# Editing a minibinder against a bacterial antitoxin

The starting design is a 65-residue minibinder with no reliably predicted position on its target, a bacterial antitoxin. All structures and binding effects described here are computed, and none has been measured.

Target sequence: MLRREYKLFKSVENRNALTVLYNREDYKIITTFMITEVTDFYLDVREALESVISGSMEEYAFDGNLLGIEIGKEITEVYFQFEEEILGGPCFIPTNELYKLVLEWKEMEDKMHRGEDIFPVILED

Starting binder sequence: DDVNFPVLDVYRDDDDDDDDGRVDVHVTIYYYDDDDDFYQEDYVGEAEYDSDRNRITNLTLKEVE

Predicted structure:
Amino acid sequence: MLRREYKLFKSVENRNALTVLYNREDYKIITTFMITEVTDFYLDVREALESVISGSMEEYAFDGNLLGIEIGKEITEVYFQFEEEILGGPCFIPTNELYKLVLEWKEMEDKMHRGEDIFPVILED
Amino acid sequence: DDVNFPVLDVYRDDDDDDDDGRVDVHVTIYYYDDDDDFYQEDYVGEAEYDSDRNRITNLTLKEVE
Repeated sequence: MLRREYKLFKSVENRNALTVLYNREDYKIITTFMITEVTDFYLDVREALESVISGSMEEYAFDGNLLGIEIGKEITEVYFQFEEEILGGPCFIPTNELYKLVLEWKEMEDKMHRGEDIFPVILED
Repeated sequence: DDVNFPVLDVYRDDDDDDDDGRVDVHVTIYYYDDDDDFYQEDYVGEAEYDSDRNRITNLTLKEVE
């Protein structure tokens, strides 16, 4: 049972931005991955995950600005590339779960950009 | 009940040294509690910009005072 709450928050310079809160403490880095890397590199991230899920690749590594992922067939490691002692340690998440969360993040981000007034959105399952 | 998520904000130093690939970085950690309040901590640092990959590398952070 993974609960996801999509909310707007004010970032630096008082800009509204999207976040997602999970009911798992070890998924805090997944939130950072969505906000920092998926927002900027969605197609690269999606294609990387799909390459392993489809079987085209046995494994794949994607490096973003702050985080990286090492994608395996069953489990993906999500980690900070730098300063992990300050920013936190890695998360190991089922690859298919991460893929679904990435697609969901993009859907919610698109809705926010279209100006849909739906937030907060709480999803569970 | 505190949730945090670091968010990277990257901005250049305004001192006109854009050609050397060096960038100043700001990383903000947001804390989100049960009462919908946000708190933040800021870190500043330096990194190099890799133009071939459009990404930063070699990030070093320090606490903001």

Each mutant is made from the current lead, meaning the best design so far, and is compared with it. Edits always belong to the binder, and target residues are identified as such.

## 1. N4W

True or false: is N4W predicted to favor binding relative to the starting design?

False; predicted binding is about the same. Tryptophan puts a large aromatic ring in place of a small amide in the binder's first strand, but it only grazes target Lys28. It apparently finds little surface to cover, and the edit is dropped.

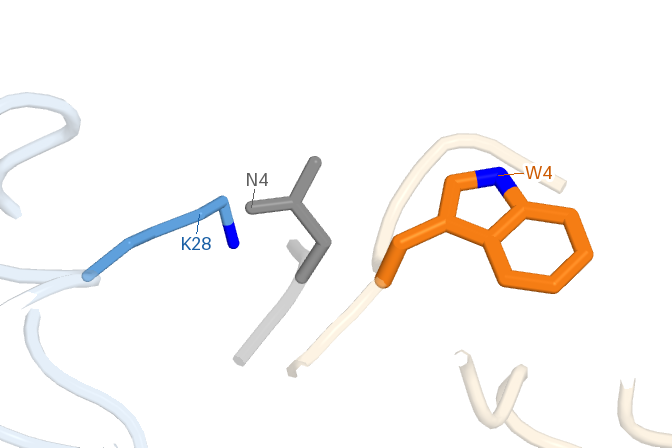
N4W beside target Lys28, with the old side chain gray, the new one orange and the target residue blue. In every panel, a dashed line is a polar contact in that particular model; only those that persist from model to model count as bonds in the text.

## 2. V10I

Does V10I damage predicted binding?

It doesn't; predicted binding improves, and this mutant becomes the current lead. Isoleucine adds one carbon to the first strand while keeping the branched shape that strands favor. It makes only slight contact with target Asn65, so direct contact does little to explain the gain.

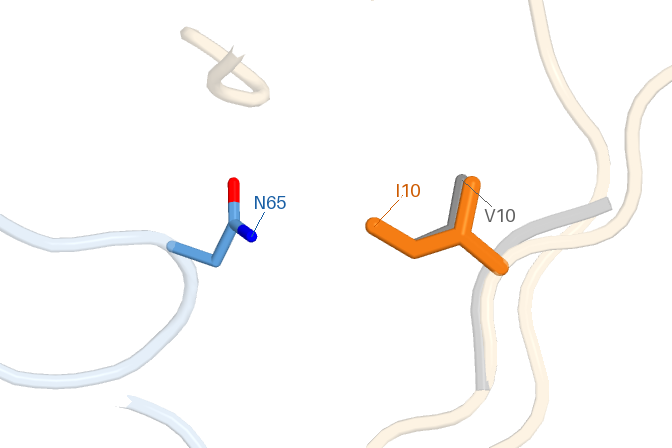
V10I beside target Asn65.

## 3. L8H, V27M, Y30K and L61I

Do L8H, V27M, Y30K and L61I together sacrifice binding strength?

Yes, a great deal of predicted strength is lost, and the current lead stays. In the lead, binder Leu8 rests against target Asn65 and Leu66, and binder Val27 brushes target Leu87. Binder Tyr30 lies on target Phe9 and hydrogen-bonds to the backbone of target Val12, while binder Leu61 meets target Glu83 and Ile86.

The mutant cannot be placed reliably. Putting polar histidine and charged lysine at packing positions is a plausible cause, though no edit is tested alone.

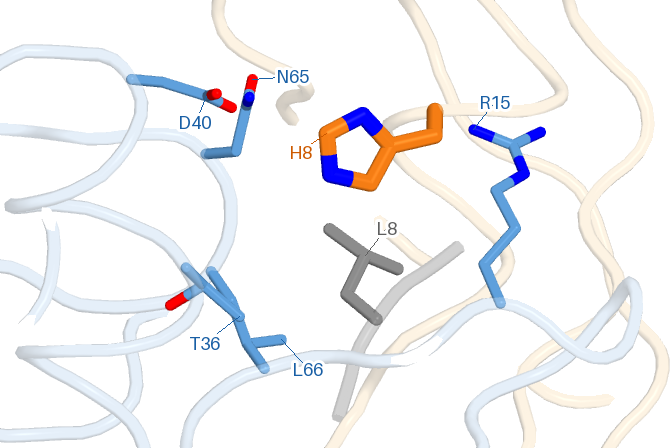
L8H laid onto the earlier design's pose, with target Arg15, Thr36, Asp40, Asn65 and Leu66.

## 4. L61G

Is L61G an upgrade over the current lead?

No, it is a predicted downgrade and is discarded. Leu61, in the binder's fourth strand, presses against target Glu83 and Ile86 and makes a backbone hydrogen bond to that glutamate. With glycine, the binder has no dependable placement. Removing the side chain probably costs packing, and glycine's flexibility may also loosen the strand.

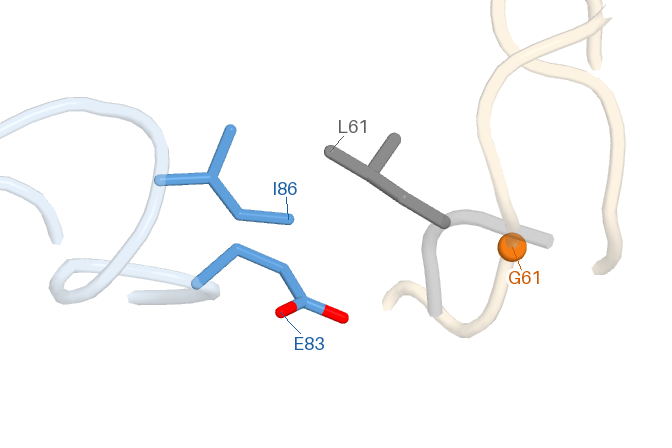
L61G laid onto the earlier design's pose, with target Glu83 and Ile86.

## 5. P6A

Should the P6A mutant be considered a downgrade from the current lead?

No, it is a predicted upgrade and is carried forward. Pro6, in the binder's first strand, sits against target Thr32, Phe80 and Leu87. Alanine gives up that packing but keeps the backbone hydrogen bond to target Thr32. Proline's ring restricts the backbone and often fits strands poorly, so better strand geometry may outweigh the lost contact.

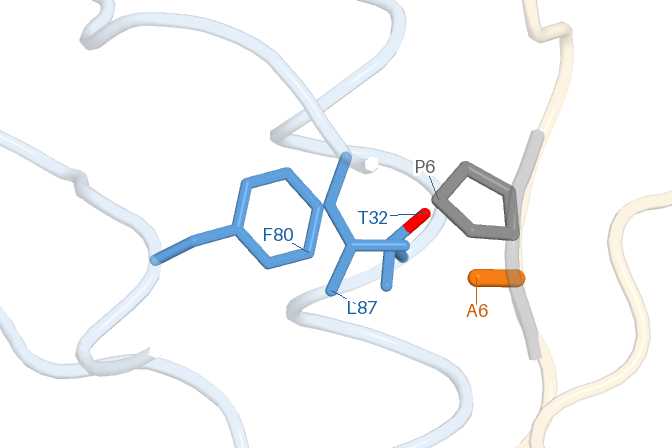
P6A with target Thr32, Phe80 and Leu87.

## 6. F5Y

Is the F5Y mutant expected to bind more tightly than the current lead?

No, it is expected to bind less tightly, so the binder keeps Phe5. Both rings reach from the first strand to target Phe9, Thr19, Thr31 and Ile35, and the mutant even adds contact between binder Val3 and target Leu21. The likely cost is tyrosine's hydroxyl, which may have to shed water in this largely nonpolar site without gaining a hydrogen bond.

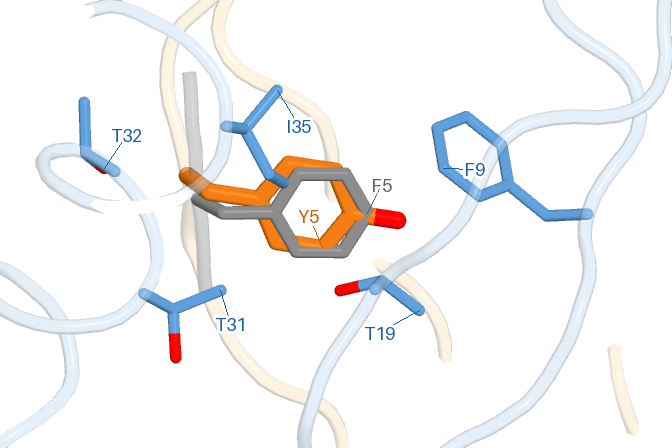
F5Y among target Phe9, Thr19, Thr31, Thr32 and Ile35.

## 7. V3P, N4D and N58S

True or false: would V3P, N4D and N58S together favor binding?

True, according to the prediction, and all three join the current lead. At binder position 4, a hydrogen bond to target Lys28 becomes a salt bridge, a pairing of opposite charges. Binder Pro3, in a loop, skims target Lys28 as valine does, along with target Ile86 and Leu87. Binder position 58 stays in faint contact with target Phe82.

Elsewhere, binder Asp9 is no longer close to the like-charged target Glu13, but binder Asp36 approaches target Glu5, and binder Tyr32 loses a hydrogen bond to target Lys7. The salt bridge is an appealing explanation, but its share cannot be separated.

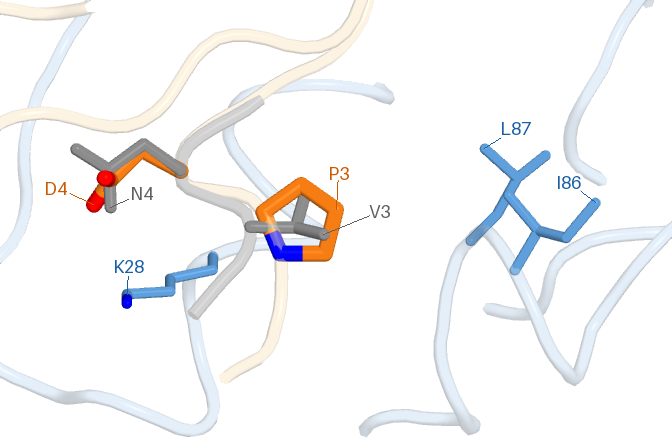
N4D and V3P with target Lys28, Ile86 and Leu87.

## 8. D9N, N54Q and T60D

Do D9N, N54Q and T60D harm binding?

They don't; modelled binding is stable, and the current lead is unchanged. Binder position 9 still grazes target Val12, and binder position 54 still grazes target Phe41 and Asn65. In the fourth strand, binder Asp60 turns a light touch on target Glu83 into a meeting of negative charges. Any repulsion appears to be small or offset by the other edits.

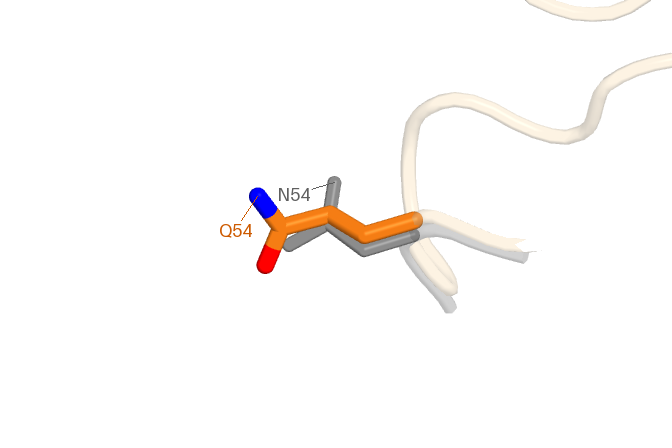
N54Q, with no target residue close enough to be drawn.

## 9. F5D, A6V, Y43R and L59R

Is binding strength sacrificed by F5D, A6V, Y43R and L59R?

Yes, predicted strength falls steeply, and the edits are rejected. In the current lead, binder Phe5 occupies the site around target Phe9 and Ile35, and binder Ala6 hydrogen-bonds to target Thr32. Binder Tyr43 and Leu59 cover target Ile86 and Phe82, respectively. The mutant has no convincing placement, probably because charged groups now face nonpolar surfaces, though no single edit can be blamed.

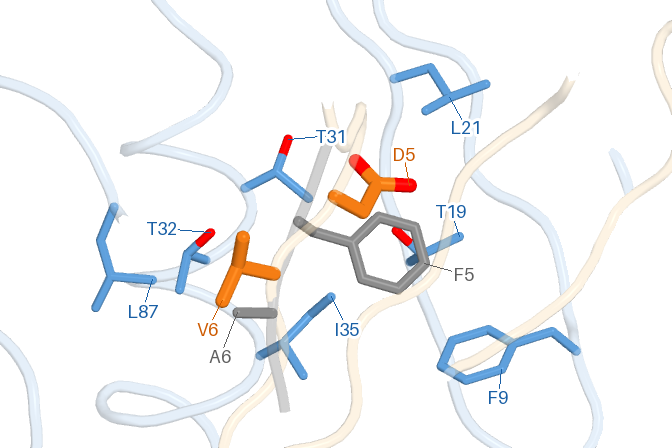
F5D and A6V with target Phe9, Thr19, Leu21, Thr31, Thr32, Ile35 and Leu87.

## 10. D9N

Is D9N alone an upgrade for binding?

No, it is a sideways move in the prediction and is not kept. Aspartate and asparagine both just reach target Val12 from the first strand. Removing the charge while keeping the shape changes little, which suggests that this charge matters little here.

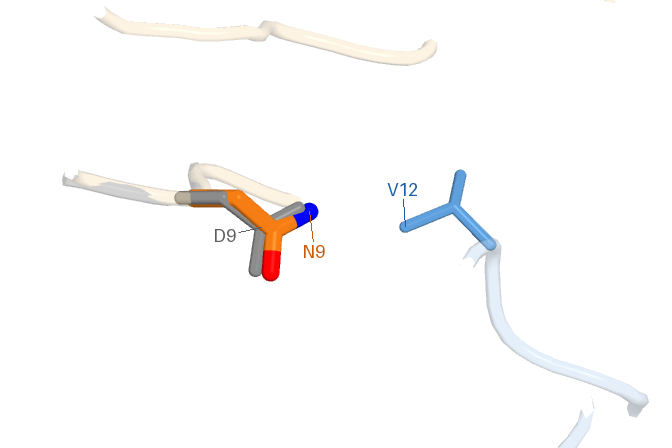
D9N beside target Val12.

## 11. D9L, I10R, I56V and S58V

Should the mutant carrying D9L, I10R, I56V and S58V count as a downgrade?

Yes, a large predicted downgrade, and it is set aside. In the current lead, binder Asp9, Ile10 and Ser58 lightly touch target Val12, Asn65 and Phe82, respectively. Binder Ile56 is more engaged, lying against target Asn65 and Phe82 with a backbone hydrogen bond to the asparagine.

The mutant's position on the target is uncertain. Shortening binder Ile56 or putting a long, charged side chain at position 10 could be responsible, but the effects cannot be untangled.

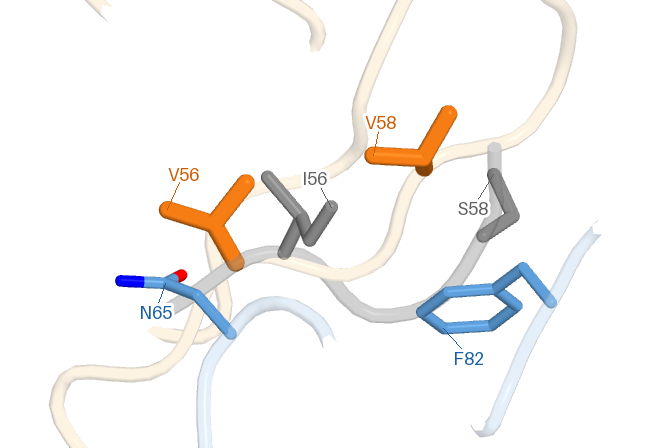
I56V and S58V laid onto the earlier design's pose, with target Asn65 and Phe82.

## 12. F38L

Is the F38L mutant predicted to hold the target more tightly than the current lead does?

Yes, modelled binding is tighter, and the edit is kept. Leucine, in the binder's third strand, leans on target Phe9 just as phenylalanine does. Binder Val7 loses its packing against that ring, and binder Asp36 loses both a salt bridge with target Lys7 and an unfavorable approach to target Glu5. The smaller side chain may fit better, but these mixed changes leave the reason open.

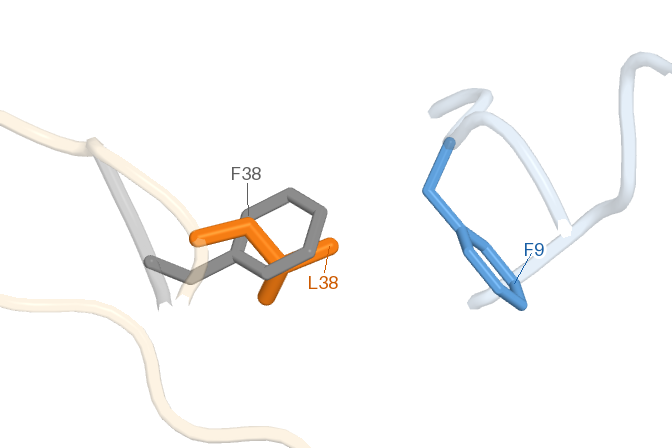
F38L beside target Phe9.

## 13. D14P

True or false: would D14P favor binding relative to the current lead?

False; computed binding is essentially unaffected, and the edit is left behind. Position 14 lies in a binder loop, where neither residue makes lasting contact with the target. Loops often accommodate proline more easily than strands do, which may explain the tolerance.

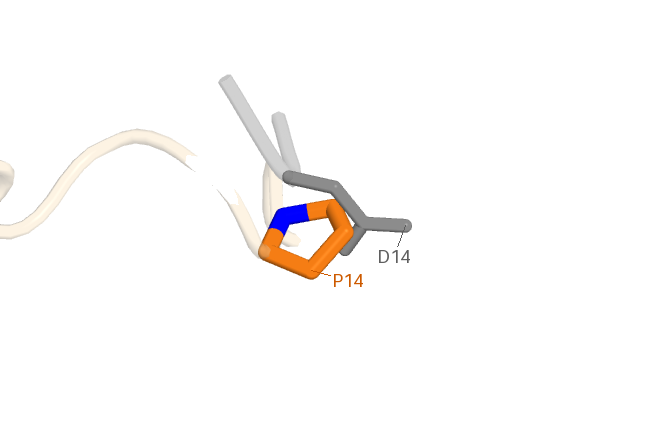
D14P, with no target residue near enough to show.

## 14. E41K

Does E41K damage binding to the target?

It doesn't; predicted binding holds steady, and the current lead stands. Neither side chain at this third-strand position consistently reaches the target, which probably explains why reversing the charge does so little. Binder Asp2 loses its backbone hydrogen bond to target Lys28 without an evident penalty.

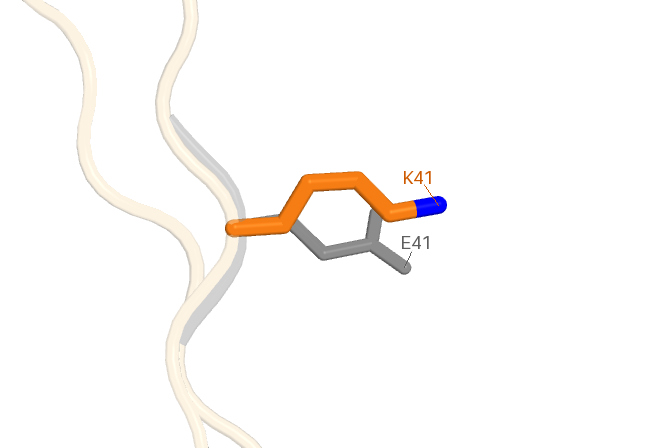
E41K, with no target residue within drawing range.

## 15. A6P

Does A6P give up binding strength?

Yes, the predicted loss is large, so binder Ala6 stays. Proline retains the backbone hydrogen bond to target Thr32 and adds packing against target Thr32 and Phe80. Binder Phe5 gains contact with target Leu21, and binder Val7 with target Ile35, while binder Asp2 loses its hydrogen bond to target Lys28.

That bond also disappears harmlessly with E41K, so it is an unlikely explanation. Alanine beats proline in both directions of the swap, which points toward backbone geometry as the reason.

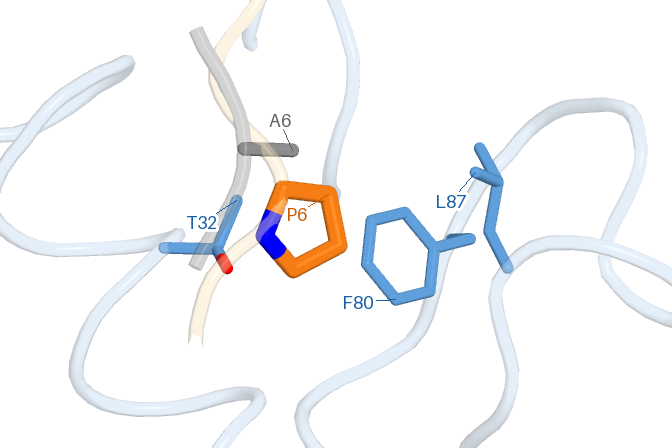
A6P with target Thr32, Phe80 and Leu87.

## 16. Q40K

Is Q40K a step up from the current lead?

No, predicted binding is about level, and the edit is not adopted. Glutamine and lysine both skim target Val12 from the third strand, and valine offers the new charge no partner. Binder Thr28 gains packing against the same valine with no clear benefit.

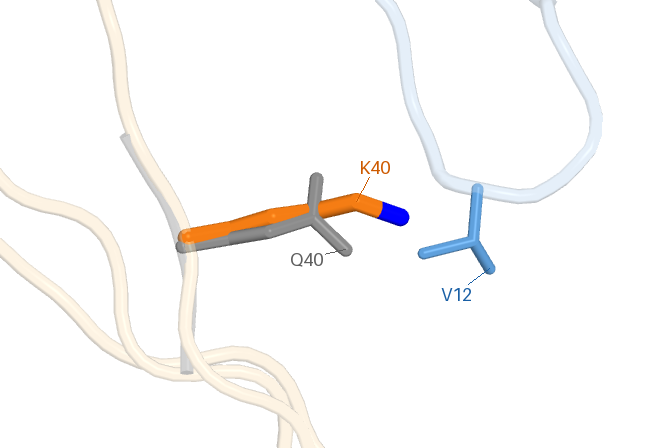
Q40K beside target Val12.

## 17. L38Y, Y43V, T57Y and L59Y

Do L38Y, Y43V, T57Y and L59Y amount to a downgrade?

Yes, the predicted downgrade is severe, and none is retained. Binder Tyr38 stays on target Phe9 and adds a hydrogen bond to the backbone of target Lys10. Binder Tyr59 spreads from target Phe82 onto target Leu66 and Glu83, while position 57 remains peripheral. Binder Phe5 and Val7 also gain packing.

However, binder Val43 no longer reaches target Ile86, and binder Ile56 comes off target Phe82. Binder Asp2 loses its bond to target Lys28 and nears the like-charged target Glu25. The added rings may disturb a fit worth more than their new contacts, though the cause is not isolated.

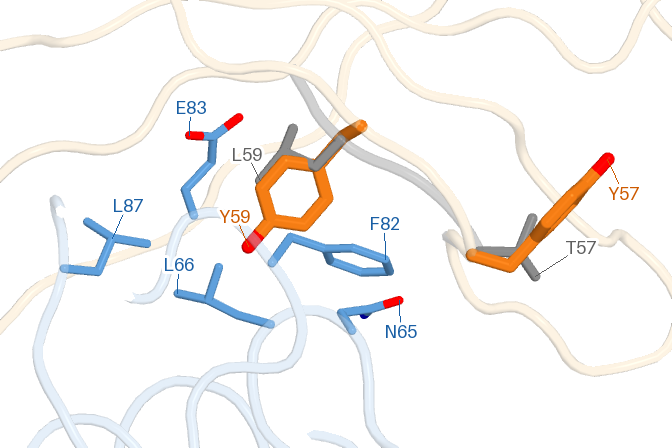
L59Y and T57Y with target Asn65, Leu66, Phe82, Glu83 and Leu87.

## 18. R53Y

Is the R53Y mutant modelled as binding more tightly than the current lead?

No, it is modelled as binding about as tightly, and the binder keeps Arg53. Either residue at this loop position only brushes target Asp63. Arginine could pair with aspartate, but it makes no salt bridge here, so there seems to be little to lose.

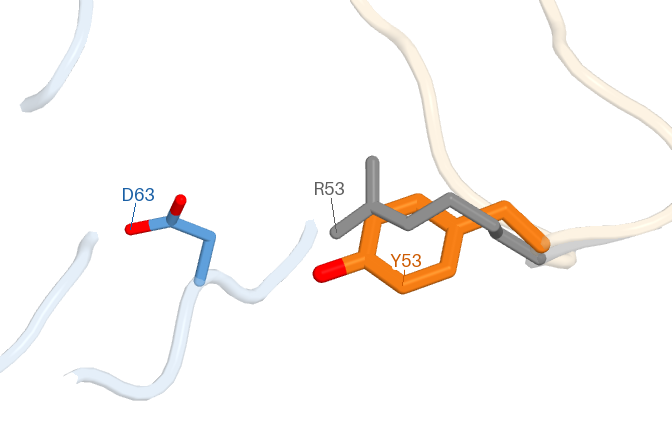
R53Y beside target Asp63.

## 19. V27L, I29L, S51A and L61V

True or false: would V27L, I29L, S51A and L61V favor binding over the current lead?

True; predicted binding improves, and all four are kept. In the second strand, the longer binder Leu27 settles against target Leu87, which valine only grazes, and binder Leu29 preserves contact with that residue. Binder loop position 51 stays out of steady contact. Binder Val61 still rests on target Glu83 but lacks the backbone hydrogen bond.

Binder Pro3 gains packing against target Leu87, and binder Ile10 gains it against target Asn65 as binder Arg55 loses it. Fuller coverage of target Leu87 may explain the gain, but the credit belongs to the group.

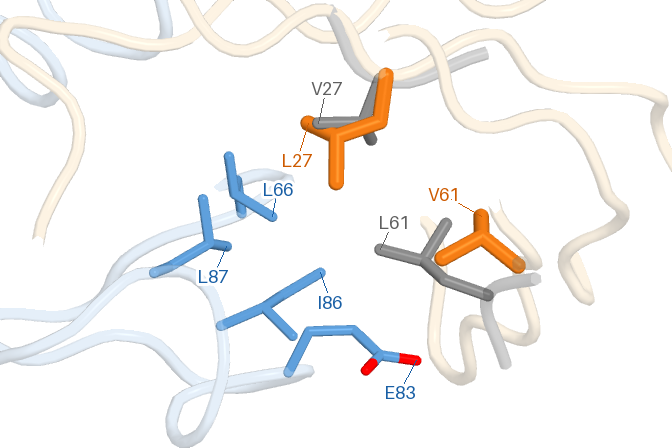
L61V and V27L with target Leu66, Glu83, Ile86 and Leu87.

## What does this target want from a binder?

The best design overall carries V3P, N4D, P6A, V10I, V27L, I29L, F38L, S51A, N58S and L61V. It is predicted to bind far better than the start, and its interface is modelled with confidence.

Final binder sequence: DDPDFAVLDIYRDDDDDDDDGRVDVHLTLYYYDDDDDLYQEDYVGEAEYDADRNRITSLTVKEVE

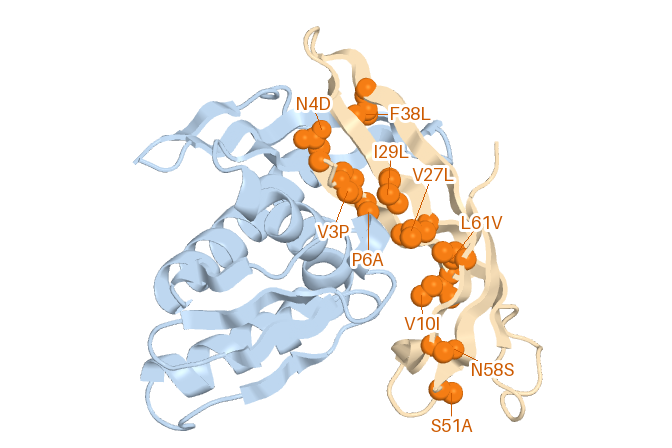
The whole final complex, with the target pale blue, the binder pale orange and side chains that differ from the start as orange spheres.

The predictions favor nonpolar coverage of two target regions. Around target Phe9, binder Phe5, Tyr30 and Leu38 supply it, with phenylalanine preferred to tyrosine at position 5 and leucine to phenylalanine at 38. In the other region, binder Pro3, Leu27 and Leu29 cover target Leu87, binder Tyr43 covers target Ile86, and binder Ile56 and Leu59 cover target Phe82. Binder Leu8 and Ile10 extend the interface to target Leu66 and Asn65.

The favored design also has backbone hydrogen bonds from binder Ala6 to target Thr32 and from binder Ile56 to target Asn65. Salt bridges join binder Asp4 to target Lys28 and binder Arg55 to target Asp44, although neither is tested alone.

The predictions disfavor proline at binder position 6 and glycine at 61. They also disfavor combinations that put charges at packing positions, or that add bulky rings while shrinking binder Tyr43. The single edits tried at binder positions 9, 14, 40, 41 and 53 make little difference. Overall, they favor strand-compatible residues and well-fitted nonpolar side chains over simply adding contacts.